Client: The target is a nucleotidyltransferase from Actinomycetota, or possibly one domain of it.

Target sequence: MSSHALERRDAARLTHIVGACERIEHYCSTGRSSLDDHRTYDAVLHCLTVIGEALGALSDDAYARLGSVPANIPKAQRNLIVHEYWRVDPEIIWATVERAIPALRVDATAALGT

Starting minibinder: SKEEIEEEYEKYEAQVKKYTKKFKERVKGLPPDDPEFLRAFRQYKLTMFLLNLNYSYEYKRLKKAQ

Consultant: All structures and outcomes here are computed predictions, with no experimental confirmation.

Client: The first step is R42A+Y57A in the binder. R42 touches target N79 and V82, while Y57 lies against target V69, A100, A103 and L104 and hydrogen-bonds to D107. What happens?

Consultant: The pair is predicted to be tolerated, with no real change, so the starting design remains the reference, meaning the best so far. A42 touches target L80, and A57 keeps only target A100. Neither large side chain seems essential.

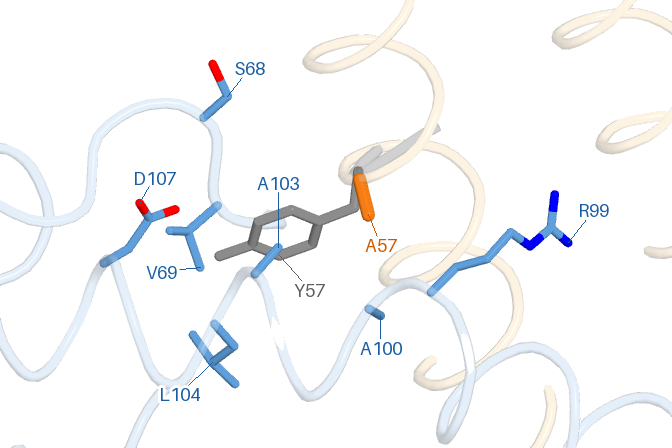
Binder Y57A, with the old side chain gray, the new one orange, and target residues including V69, A100 and D107 blue. These views use one predicted model apiece and draw its polar contacts as dashes; the description keeps to bonds found in a majority of the models.

Client: What about Y19F+N52W+K60R? Y19 hydrogen-bonds to target D89 and touches I92, N52 grazes target P70, and K60 forms a salt bridge with target D107.

Consultant: That is predicted to be damaging. F19 loses target D89, R60 trades the bridge for a bond to target L66's backbone, and W52 reaches target L55, Y63, I73 and R78. The binder shifts, perhaps to accommodate tryptophan, though the lost polar contacts may also matter.

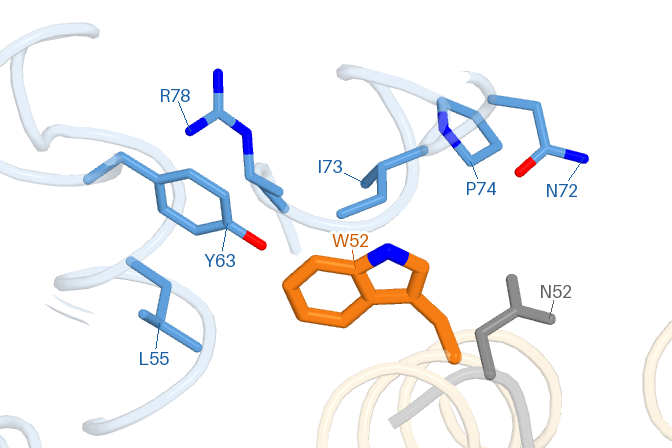
Binder N52W with target L55, Y63, I73 and R78.

Client: And R39S+R42A? R39 forms a salt bridge with target E84, and R42 rests on target N79 and V82.

Consultant: This step is predicted to be advantageous and becomes the reference. S39 hydrogen-bonds to target W86, and A42 sits against the same residue. Small side chains may fit this stretch better than two long arginines.

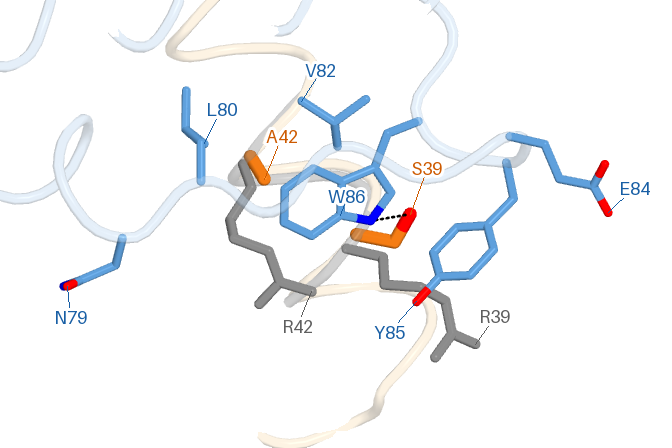
Binder R39S+R42A with target V82, E84 and W86.

Client: Next is F41L+L46M. F41 has no lasting target contact, while L46 meets target L45, T49 and V88.

Consultant: The prediction is advantageous, and both mutations are carried forward. M46 touches target L48, T49, W86 and V88, and binder S39 gains a bond to target Y85's backbone. Flexible methionine plausibly follows this largely nonpolar surface better, although L41, still away from the target, could help indirectly.

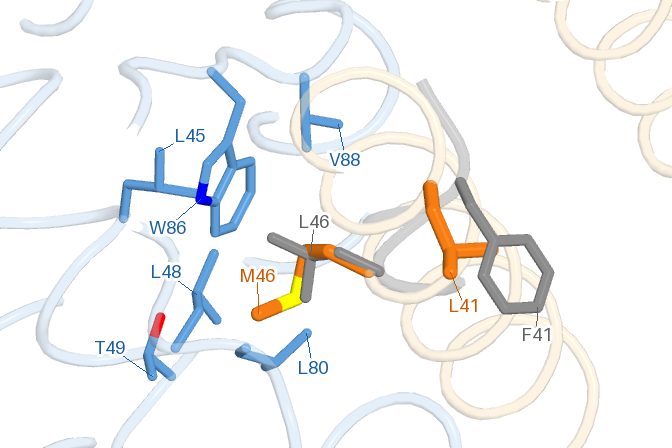
Binder F41L+L46M with target L48, T49, W86 and V88.

Client: How does E8D+Y57I fare? E8 makes a salt bridge with target R99, and Y57 spans the target patch around A100 and D107.

Consultant: It is predicted to be tolerated, leaving the reference unchanged. The shorter D8 loses the bridge, and I57 touches only target A100 and A103. Both the bridge and the tyrosine's hydrogen bond appear dispensable.

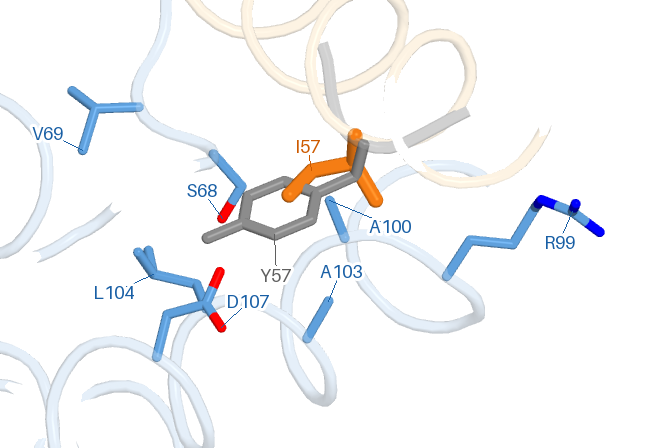
Binder Y57I with target A100, A103 and D107.

Client: Then A42L+Y57W? A42 leans on target W86, and Y57 covers that same patch around target A100.

Consultant: Together they are predicted to be severely damaging. Yet L42 keeps target W86, and W57 keeps most of tyrosine's partners, including the bond to target D107. The contacts don't explain the drop; excess bulk is one possibility.

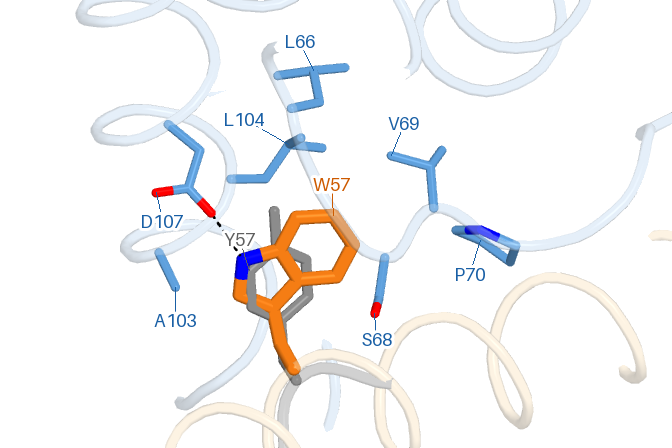
Binder Y57W with target S68, A103, L104 and D107.

Client: Consider L53F+N54H+E58W. L53 touches target A100, N54 hydrogen-bonds to target T96, and E58 pairs with the charge of target R99.

Consultant: The predicted effect is highly damaging. F53 reaches further, to target V69, I101 and L104, but H54 loses its hydrogen bond and W58 the salt bridge. Binder Y57 also loses its bond to target D107. Added packing apparently fails to offset crowding or lost polar pairing.

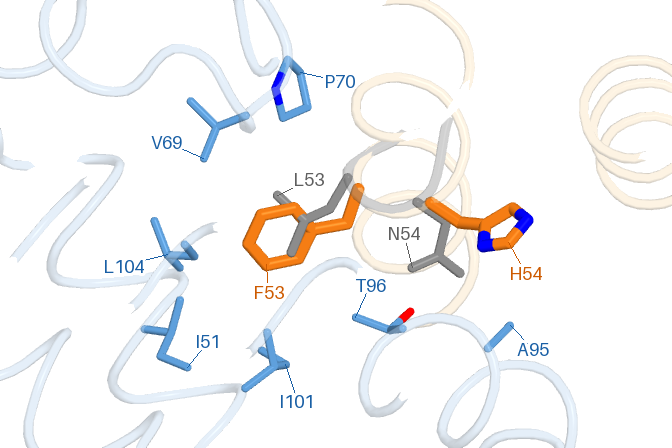
Binder L53F+N54H with target V69, A95, T96 and L104.

Client: What of E8K+Y19N+Q43M? E8 pairs with target R99, Y19 contacts target D89 and I92, and Q43 bonds to target R87's backbone.

Consultant: This combination is predicted to be damaging. K8 and N19 have no stable target partners. M43 lies along target W86, R87 and V88, but cannot replace glutamine's hydrogen bond. Since losing the bridge in E8D is tolerated, the other losses look likelier causes, though charge reversal could contribute.

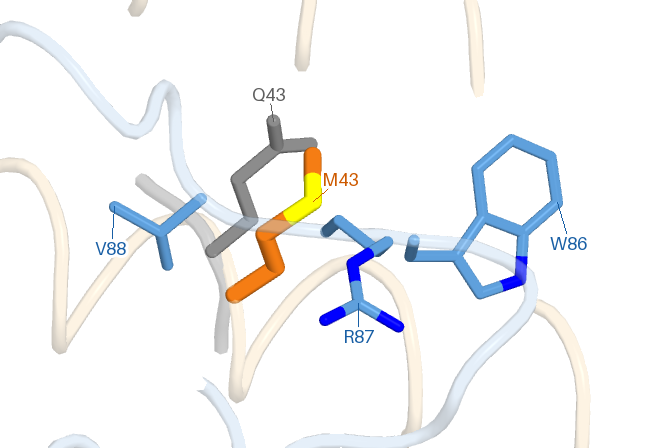
Binder Q43M with target W86, R87 and V88.

Client: And L38M+T47F+K60F? L38 only brushes target V82, T47 skims target V88 and I92, and K60 bridges to target D107.

Consultant: These are predicted to be strongly damaging. M38 makes no lasting contact, F47 meets target I92, and F60 exchanges the bridge for contact with target S68. The binder moves, and its Q43 stops packing against target R87, suggesting that the new rings disturb its seating.

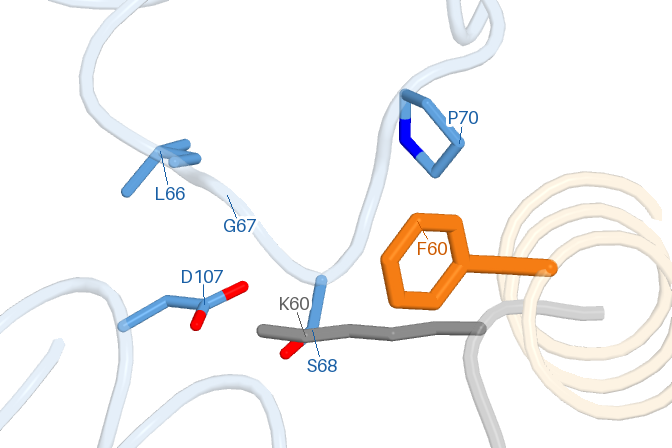
Binder K60F with target S68, P70 and D107.

Client: Now L51V+E58W. L51 rests on target I92, and E58 has its salt bridge to target R99.

Consultant: Severely damaging, according to the prediction. Both keep those neighbors, but W58 cannot pair with arginine's charge, and binder Y19 slips off target I92. Both steps containing E58W fare very poorly, which casts suspicion on it without isolating it.

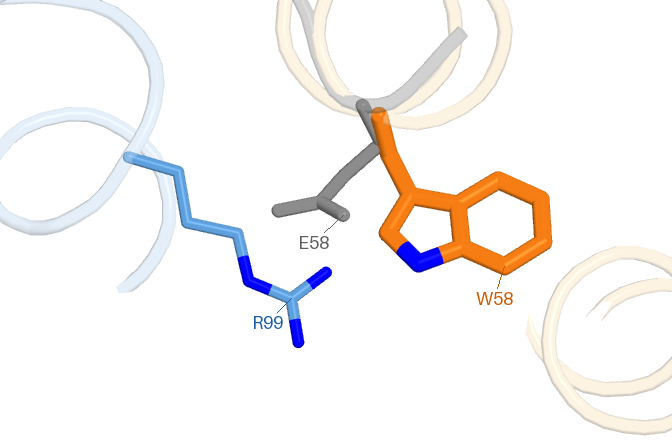
Binder E58W with target R99.

Client: What happens with E8Y+L50V? E8 pairs with target R99, while L50 nestles among target L48, I92, I93 and T96.

Consultant: The pair is predicted to be very damaging. Y8 loses the bridge, and V50 reaches only target I92 and I93. As that bridge seems dispensable, the likelier problem is that valine is too short for this hydrophobic pocket.

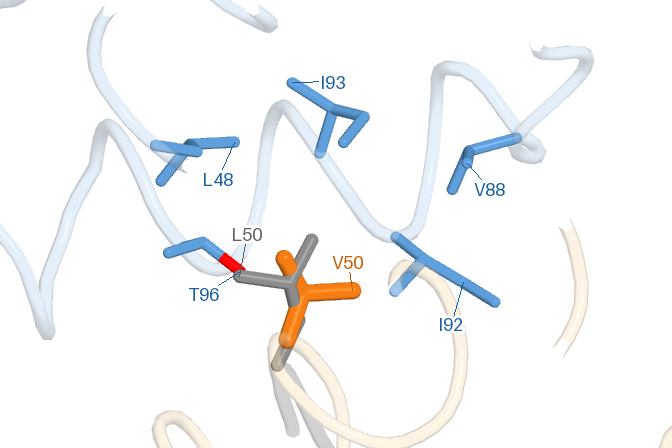
Binder L50V with target L48, I92, I93 and T96.

Client: How about N52S+Y57A+Y59K? N52 grazes target P70 and I73, Y57 covers the patch around target A100, and Y59 has no regular target partner.

Consultant: This set is predicted to be advantageous, and all three join the reference. S52 meets target P70, A57 keeps target A100, and K59 stays free. Binder N54, S56 and K60 gain contacts with target I92, V69 and G67, respectively. Smaller side chains may let the helix settle closer, but no single mutation can take the credit.

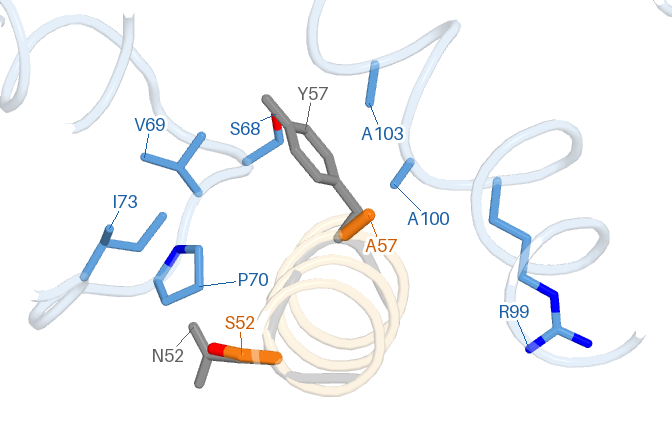
Binder N52S+Y57A with target V69, P70 and A100.

Client: Next comes L50V+L51K. L50 fills the pocket of target L48, I92, I93 and T96, and L51 touches target I92.

Consultant: The prediction is damaging. V50 holds only target L48 and T96. K51 still touches target I92, but binder Y19 loses target D89. Valine again seems to underfill the pocket, and a charge beside it may add to the cost.

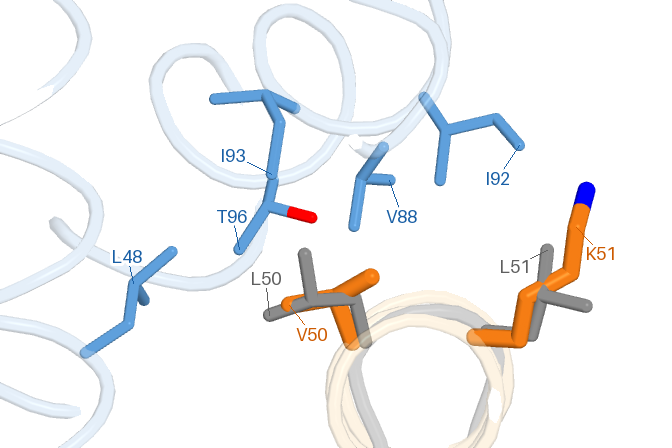
Binder L50V+L51K with target L48, I92, I93 and T96.

Client: And E8I+F49E? E8 pairs with target R99, and F49 lies against target G52, L55 and I73.

Consultant: That step is predicted to be severely damaging. I8 has no stable contact, and E49 leaves the ring's partners for target L80. A carboxylate is probably a poor substitute for phenylalanine on this nonpolar patch.

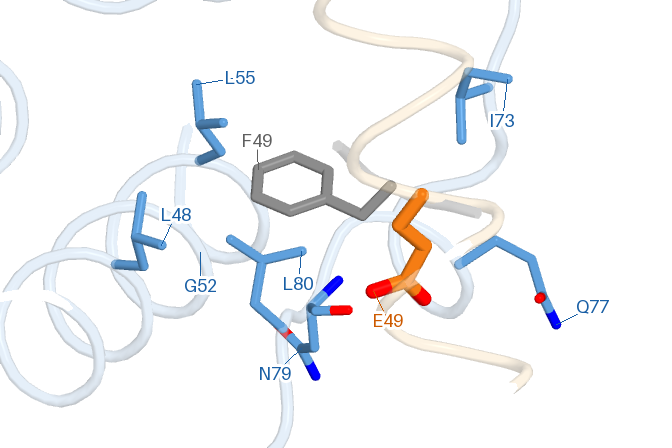
Binder F49E with target G52, L55, I73 and L80.

Client: What about M46D+S56E? M46 contacts target L48, T49 and V88, and S56 hydrogen-bonds to the backbone of target S68 and V69.

Consultant: They are predicted to be damaging. D46 touches only target L80, while E56 stays against target V69 and P70 without the hydrogen bonds. Aspartate likely forfeits hydrophobic packing, and glutamate lacks the short hydroxyl that fits this target loop.

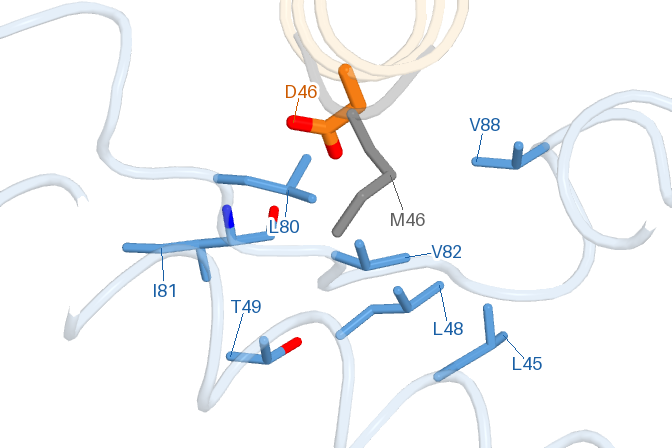
Binder M46D with target L48, T49, L80 and V88.

Client: Then F49E+L53Y? F49 sits on target G52, L55 and I73, and L53 on target V69 and A100.

Consultant: A heavily damaging result is predicted. E49 again ends up at target L80. Y53 reaches target L55 and bonds to target R78's backbone, but leaves A100. Both steps with F49E fall steeply, supporting a need for nonpolar packing there, though neither tests it alone.

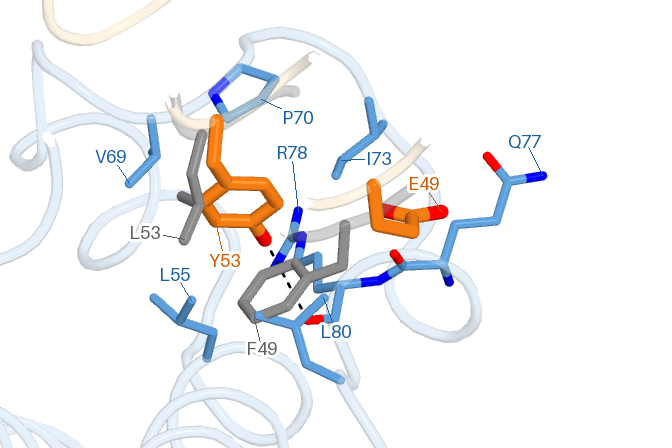
Binder F49E+L53Y with target L55, V69, R78 and L80.

Client: How does L51W+S56Q do? L51 touches target I92, and S56 bonds to the target loop at S68 and V69.

Consultant: It is predicted to be damaging. Q56 stays by the loop but loses those bonds. W51 keeps target I92, while binder Y19 loses target D89, as with L51K. The larger side chains may disrupt both sets of hydrogen bonds.

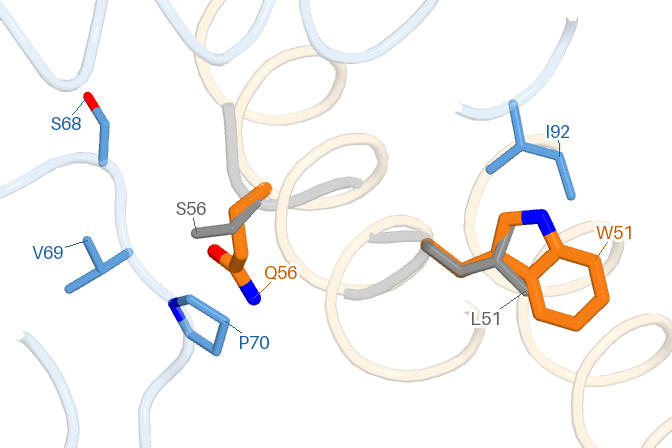
Binder L51W+S56Q with target S68, V69, P70 and I92.

Client: And A57Y+K60A? A57 touches target A100, while K60 lies against target G67 and S68 and bridges to D107.

Consultant: The exchange is predicted to be tolerated, about level with the reference, which stays. Y57 regains its broad contacts and its bond to target D107, while A60 scarcely reaches target S68. Tyrosine may compensate for the missing lysine, or neither may matter much.

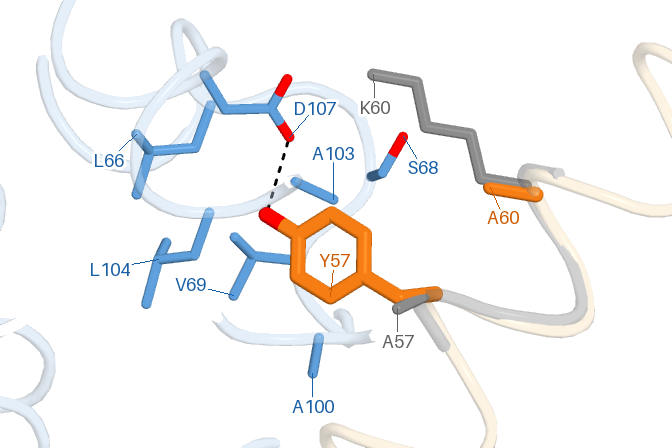
Binder A57Y+K60A with target S68, A100 and D107.

Client: What of Q43Y+M46S+L53F? Q43 bonds to target R87's backbone, M46 touches target L48, T49 and V88, and L53 meets target V69 and A100.

Consultant: In the prediction, this is damaging. Y43 touches target R87 and V88 without the bond, and S46 hardly reaches the target. F53 spreads to target P70, T96 and L104, yet binder F49 and L50 both lose contacts. The central hydrophobic packing probably loosens.

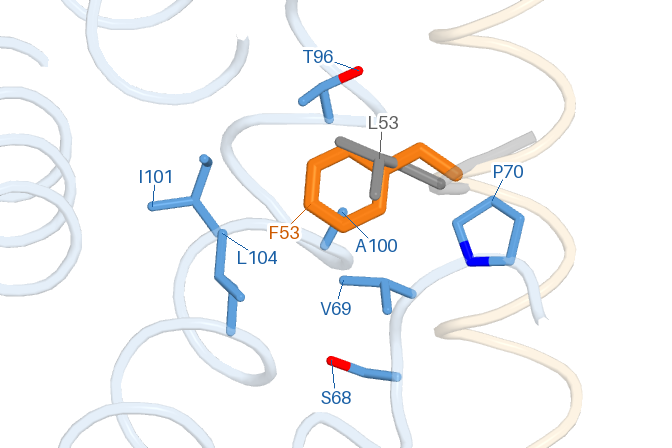
Binder L53F with target V69, P70, T96 and L104.

Client: Which design comes out best overall?

Consultant: The one carrying R39S+F41L+R42A+L46M+N52S+Y57A+Y59K. It is predicted to be far better than the start, with a confidently modelled interface.

Final sequence: SKEEIEEEYEKYEAQVKKYTKKFKERVKGLPPDDPEFLSALAQYKMTMFLLSLNYSAEKKRLKKAQ

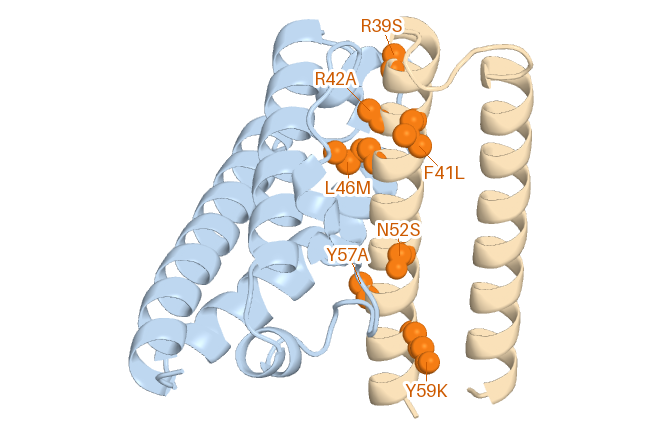
The final complex, with the target pale blue, the binder pale orange, and side chains that differ from the start as orange spheres.

Client: So what does this target want from a binder?

Consultant: The predictions favor a hydrophobic face on the binder's second helix: flexible M46 against target L48, T49 and V88, aromatic F49 against target G52, L55 and I73, and L50 filling the pocket by target I92, I93 and T96. Binder leucines 51 and 53 flank this core.

Around it, they favor keeping polar partners: binder Y19 with target D89, Q43 with target R87's backbone, N54 with target T96, and S56 with the backbone of target S68 and V69. Small residues suit binder positions 39, 42, 52 and 57, although 57 also accepts isoleucine or tyrosine. Binder E8's salt bridge appears optional.

They disfavor acidic or shortened side chains in the core, longer ones at binder position 56, and added aromatic bulk at binder positions 51 to 53 or 58, even when it brings more contacts. Because every step combines mutations, these preferences for individual positions remain inferences.